# Mutating a Nanobody Against ClpS

The target is the ATP-dependent Clp protease adapter protein ClpS from Pseudomonadota.

Target sequence: MPDEPPVPPVKPPTQPARDGGAGGAVVAERKAQRVKPPSLYQVVLLNDDYTPMEFVVMVLQHYFQRDLETATHIMLKIHHEGRGVCGVYPKDVAATKVELVLAAARRDGHPLQCIMEAA

Starting nanobody, numbered sequentially along the chain: EVQLVESGGGLVQPGGSLTLSCAASGFTISGKFMAWYRQAPGKKRELVAGILFLGILYYMDSVKGRFTISRDNAKNSVYLQMNSLRAEDTAVYYCATSRRDDYSLSALREDNLLWGQGTLVTVSS

In silico complex, binder last:
Amino acid sequence: MPDEPPVPPVKPPTQPARDGGAGGAVVAERKAQRVKPPSLYQVVLLNDDYTPMEFVVMVLQHYFQRDLETATHIMLKIHHEGRGVCGVYPKDVAATKVELVLAAARRDGHPLQCIMEAA
Amino acid sequence: EVQLVESGGGLVQPGGSLTLSCAASGFTISGKFMAWYRQAPGKKRELVAGILFLGILYYMDSVKGRFTISRDNAKNSVYLQMNSLRAEDTAVYYCATSRRDDYSLSALREDNLLWGQGTLVTVSS
Repeated sequence: MPDEPPVPPVKPPTQPARDGGAGGAVVAERKAQRVKPPSLYQVVLLNDDYTPMEFVVMVLQHYFQRDLETATHIMLKIHHEGRGVCGVYPKDVAATKVELVLAAARRDGHPLQCIMEAA
Repeated sequence: EVQLVESGGGLVQPGGSLTLSCAASGFTISGKFMAWYRQAPGKKRELVAGILFLGILYYMDSVKGRFTISRDNAKNSVYLQMNSLRAEDTAVYYCATSRRDDYSLSALREDNLLWGQGTLVTVSS
């Protein structure tokens, strides 16, 4: 019968700034450089309102080979900072870990989000 | 009525020790997340030490090896033993628990915590 407490929306700050002008004196076309793909990617878990802490710790232990103390520390970092780095891997390994984590989360009915980013 | 009451704060010299106590009433602490947070002037409140719902102990890096969290279920109380105190440990210390029983990631958000009134610890020469 008690309603959920309301969560106020977080508004981003407004930054009024206006740069005017077309100036031809400074514009230089920058040549595109050949960019090598990153060799390493970090796998990141994101905070959400519903995934159990126990599940997150299990994921870190099973899929990222973290001991209990380290897994707990990362889980609390996810809560405190909104995200936590699980490990750093070559691209194909990172992608596989993301897929396995998402599959495990959805099998257990959890909305846990897992992404990969260039390290 | 549910509440947490901290005690044991005070003035202590660097290198000294202090024991904080947190008495819970209106609920049983056994099996619950129980934690100490602190807030220094001009800083965000930060988690110092905790007993998670699985009994796992957590300590922030700067206090590990110096602080010990414990609970006494018979007295329905949580303690923070603080040793080798430093000036940067100066803060108001708060006892907290989650109002949520689901142990989701959001259970530890500040708006889901029940807070005590705080007890001041000053570490000064």

All structures and binding outcomes here are computed predictions rather than measurements.

## Trial 1: S104T and S106G

Mutating CDR3 with S104T and S106G greatly increases predicted affinity. Thr104 keeps serine's hydrogen bond to the backbone of target Asp49 and extends its packing from target Tyr50 to Thr51. Gly106 bonds to the Asp49 backbone through its own backbone, replacing a side-chain bond. Together they may seat the loop more snugly, and both enter the parent sequence.

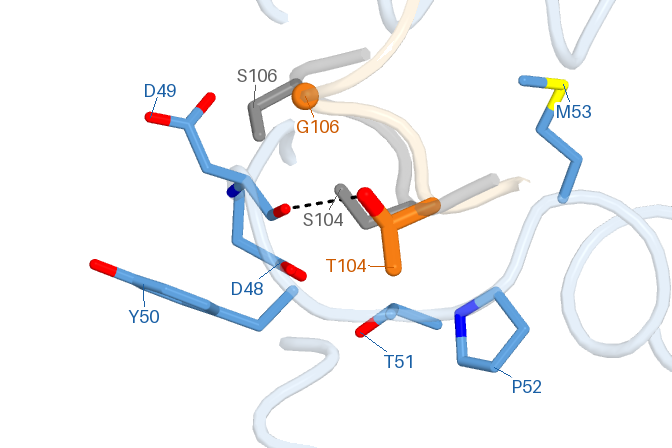
S104T and S106G beside target Asp49, Tyr50 and Thr51, with old side chains gray, new ones orange and target residues blue. Here and below, any dashes link polar atoms that lie close in one sampled model; the discussion ignores those that don't recur across predictions.

## Trial 2: L52Y and Y59T

With L52Y and Y59T in CDR2, predicted binding is much weaker. Tyr52 rests against target Leu76, which leucine only grazes, but the backbone hydrogen bonds from binder positions 59 and 105 to target His73 and His79 disappear. The binder may have shifted, and neither mutation is kept.

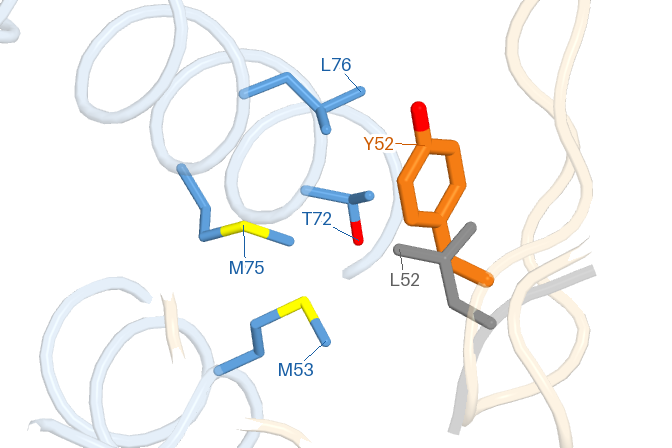
L52Y near target Thr72, Met75 and Leu76.

## Trial 3: T104W and L105I

The CDR3 mutations T104W and L105I sharply decrease predicted affinity. In the parent sequence, Leu105 lies against target Val56 and Met75 while its backbone bonds to target Thr51 and His79. The variant cannot be placed reliably, so crowding by tryptophan or by β-branched isoleucine is only a conjecture.

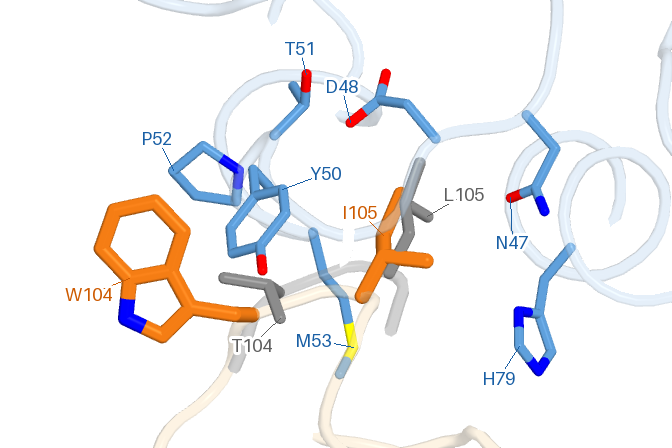
T104W and L105I with target Tyr50, Thr51, Pro52 and His79.

## Trial 4: I56T and G106D

Predicted binding is far weaker after I56T in CDR2 and G106D in CDR3. The parent's Ile56 touches target Leu68, and its Gly106 bonds to target Asp49. No dependable model of the variant emerges, although a more polar residue beside leucine and an acid beside aspartate could each be costly.

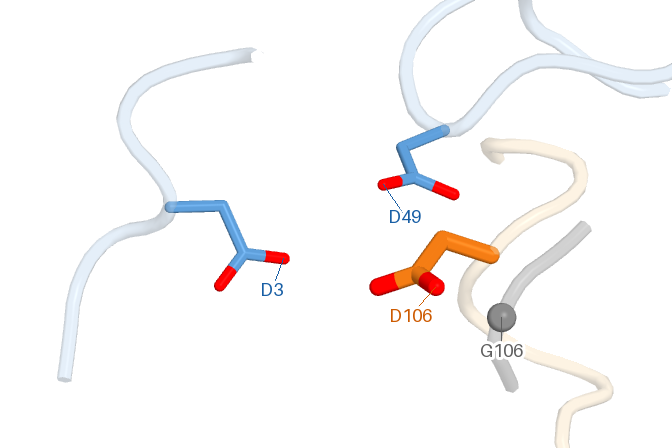
G106D with target Asp3 and Asp49.

## Trial 5: R100N and L105I

Pairing R100N with L105I in CDR3 causes a large decrease in predicted affinity. The binding geometry is again uncertain. Binder Arg100 only brushes target Asp49, whereas Leu105 has several partners, so suspicion falls on the isoleucine shared with Trial 3, though neither trial isolates it.

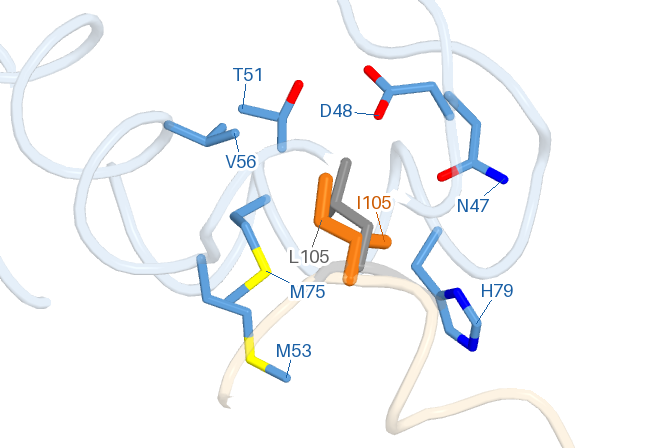
L105I among target Thr51, Val56, Met75 and His79.

## Trial 6: L52F and T104S

L52F in CDR2 and T104S in CDR3 leave predicted affinity essentially unchanged. Phe52 gains contact with target Met53, Met75 and Leu76, while Ser104 keeps the bond to target Asp49 but lets go of Thr51. The effects may be small or may cancel, and the parent sequence stands.

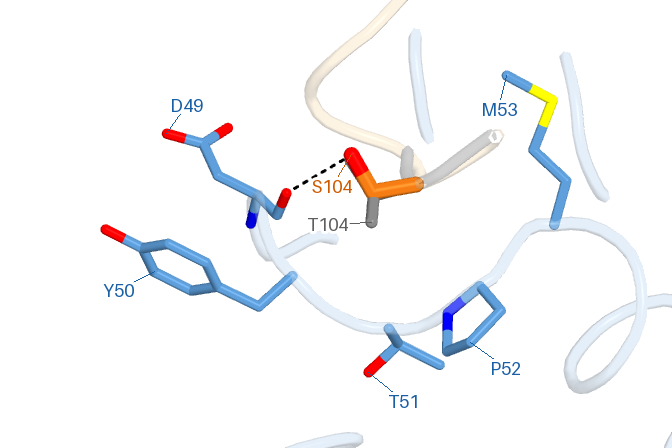
T104S beside target Asp49, Tyr50 and Thr51.

## Trial 7: L105F and G106K

When CDR3 carries L105F and G106K, predicted binding is much weaker. Yet both backbone bonds to target Thr51 and Asp49 survive, and Phe105 touches more of the target, including Asp48, Met53 and Ile78. Its backbone bond to target His79 is lost, suggesting that the added bulk displaces the loop. More contact need not mean a better fit.

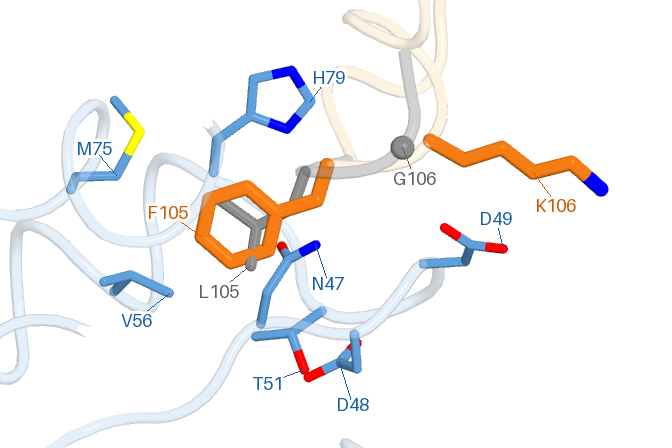
L105F and G106K with target Asp49, Val56, Met75 and His79.

## Trial 8: R100K

Predicted affinity increases with the single CDR3 mutation R100K. Arginine lies at the fringe of target Asp49, lysine has no persistent partner, and binder Thr104 loses its packing against target Thr51. These contacts do not explain the gain. Lys100 joins the parent sequence.

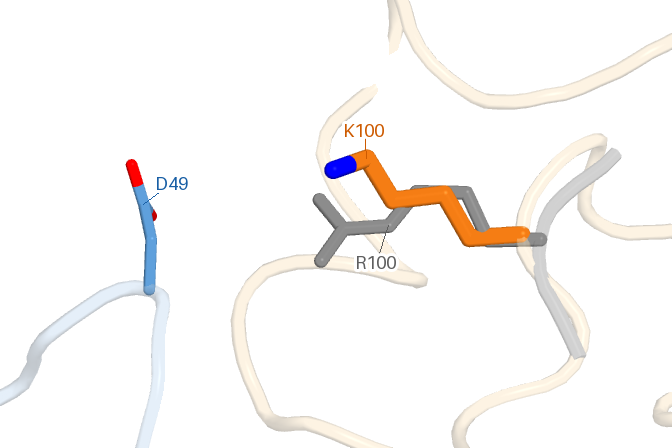
R100K near target Asp49.

## Trial 9: F53N and L108S

F53N in CDR2 and L108S in CDR3 make predicted binding far weaker. In the parent sequence, Phe53 covers target Met53, Glu54 and Val57, and Leu108 meets target Met53 and His79. The variant has no trustworthy placement, but smaller polar residues would plausibly strip away the hydrophobic cover around that methionine.

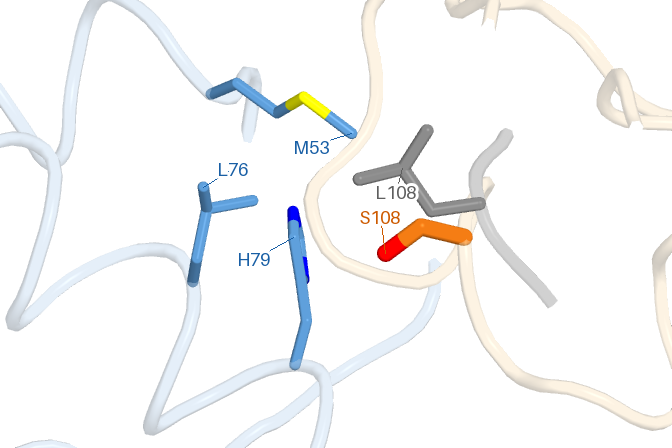
L108S with target Met53, Leu76 and His79.

## Trial 10: Y58A and R109H

A steep decrease in predicted affinity follows Y58A in CDR2 and R109H in CDR3. Alanine cannot replace the tyrosine ring against target His73 and Leu76. Histidine, shorter than arginine and mostly uncharged, gives up the salt bridge to target Asp49. Either loss could account for the result.

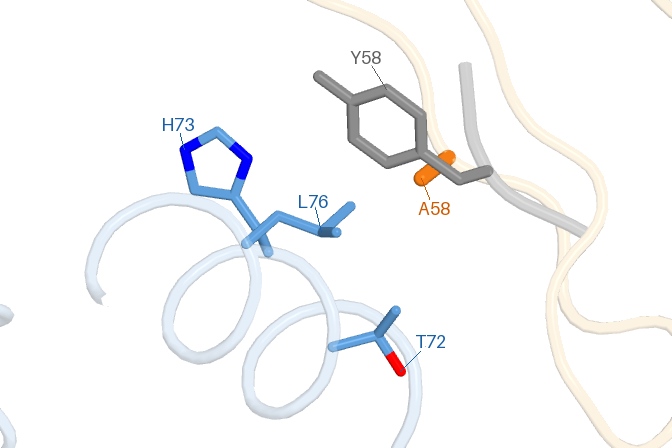
Y58A opposite target Thr72, His73 and Leu76.

## Trial 11: L54R and Y103H

With L54R in CDR2 and Y103H in CDR3, predicted binding is stronger. Leucine scarcely reaches target Glu54, whereas Arg54 lies against it and forms a salt bridge. His103 preserves tyrosine's packing and backbone bond with target Met53, and binder Thr104 gains contact with target Thr51 and Pro52. The charge pair is a plausible contributor, though it is not tested alone. Both mutations pass into the parent sequence.

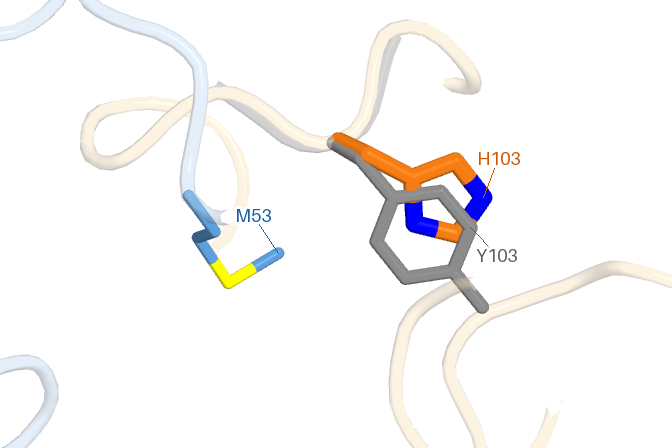
Y103H beside target Met53.

## Trial 12: Y59D

The CDR2 mutation Y59D decreases predicted affinity. The backbone hydrogen bond to target His73 disappears, and aspartate finds no lasting replacement. Because that bond uses the main chain, the tyrosine ring may help indirectly by holding this segment in position.

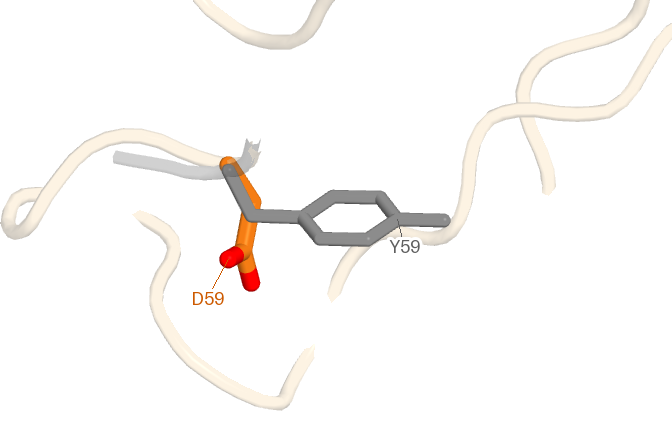
Y59D, with no target residue close enough to be drawn.

## Trial 13: T104Y and R109Y

Introducing T104Y and R109Y into CDR3 makes predicted binding much weaker. Tyr104 still contacts target Tyr50, Thr51 and Pro52 but lacks threonine's bond to the Asp49 backbone. Tyr109 trades the salt bridge for hydrogen bonds to target Asn47 and Asp49. This loop appears to prefer a short hydroxyl group, a positive charge, or both.

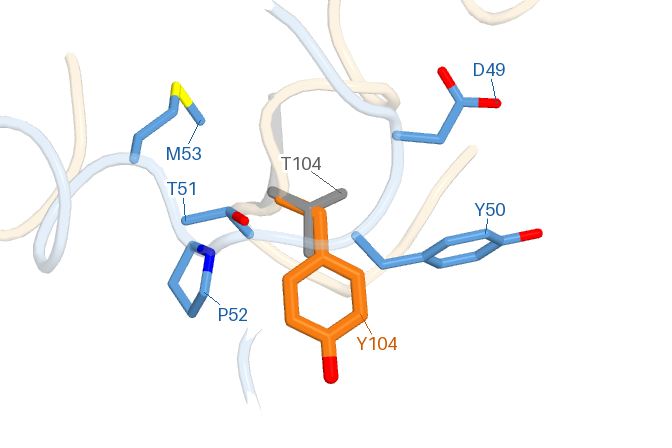
T104Y along target Asp49, Tyr50, Thr51 and Pro52.

## Trial 14: F53E and R54S

Predicted affinity decreases greatly with F53E and R54S in CDR2. Glu53 loses nearly all of phenylalanine's packing, Ser54 cannot form the salt bridge to target Glu54, and the binder's backbone bonds to target His73 and His79 vanish. Placing an acid near Glu54 may also add repulsion.

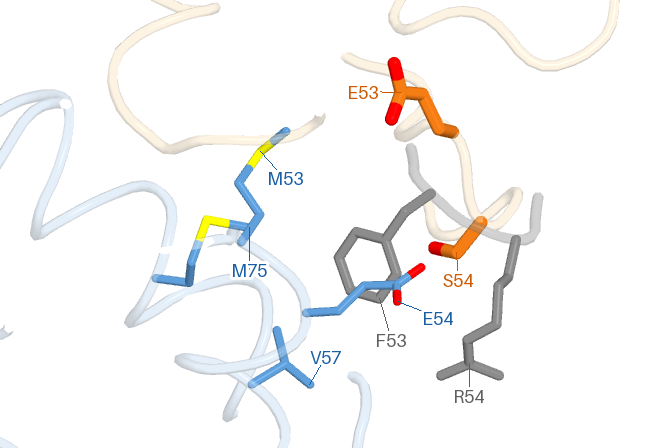
F53E and R54S near target Met53, Glu54 and Val57.

## Trial 15: H103T and R109K

The CDR3 pair H103T and R109K yields far weaker predicted binding. Thr103 retains the backbone bond to target Met53 but no longer packs against it, while Lys109 preserves the salt bridge to target Asp49. Losing the ring may matter, but these modest changes do not fully explain so large a drop.

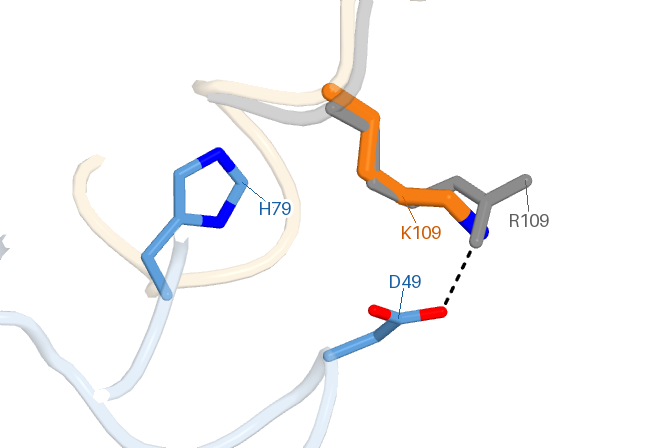
R109K with target Asp49 and His79.

## Trial 16: L52F and F53Y

After L52F and F53Y in CDR2, predicted affinity is about the same. Phe52 again meets target Met53, Met75 and Leu76, while Tyr53 holds target Met53 and Glu54 but loses Val57. This aromatic pair seems tolerated without advantage, so the parent sequence is retained.

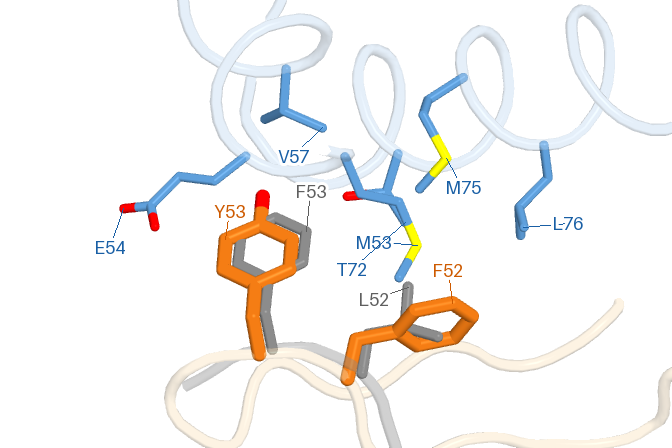
L52F and F53Y with target Met53, Glu54, Val57, Met75 and Leu76.

## The resulting design

The best design combines L54R, R100K, Y103H, S104T and S106G. Its interface is modelled with confidence, and its predicted binding is far stronger than that of the starting nanobody.

Final sequence: EVQLVESGGGLVQPGGSLTLSCAASGFTISGKFMAWYRQAPGKKRELVAGILFRGILYYMDSVKGRFTISRDNAKNSVYLQMNSLRAEDTAVYYCATSRKDDHTLGALREDNLLWGQGTLVTVSS

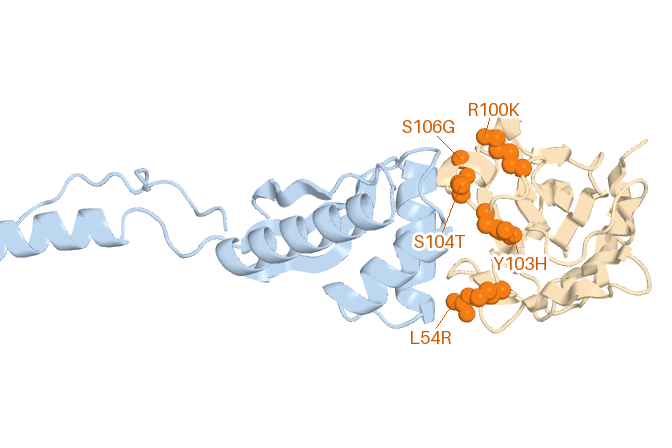
The final complex, with ClpS pale blue, the nanobody pale orange and side chains that differ from the start as orange spheres.

## What ClpS wants from a binder

The predictions favor a CDR3 that hydrogen-bonds along the target backbone from Asp49 to Met53. This stretch does best with a ring at binder position 103, a small hydroxyl side chain at 104, leucine at 105 and glycine at 106.

Hydrophobic packing surrounds these bonds: an aromatic residue at binder position 53 joins Leu108 over target Met53, while binder Ile56 and Tyr58 meet the target helix bearing Leu68 and Leu76. Positive side chains complement the acidic sites, with binder Arg54, Lys64 and Arg109 pairing with target Glu54, Glu69 and Asp49, respectively. Single mutations in the binder support lysine over arginine at 100 and tyrosine over aspartate at 59.

The predictions disfavor variants with bulky aromatics at binder position 104, isoleucine or phenylalanine at 105, charge at 106, or small or polar nonaromatic replacements at 53, 58 and 108. These cautions come from paired mutations, so each residue's share remains uncertain.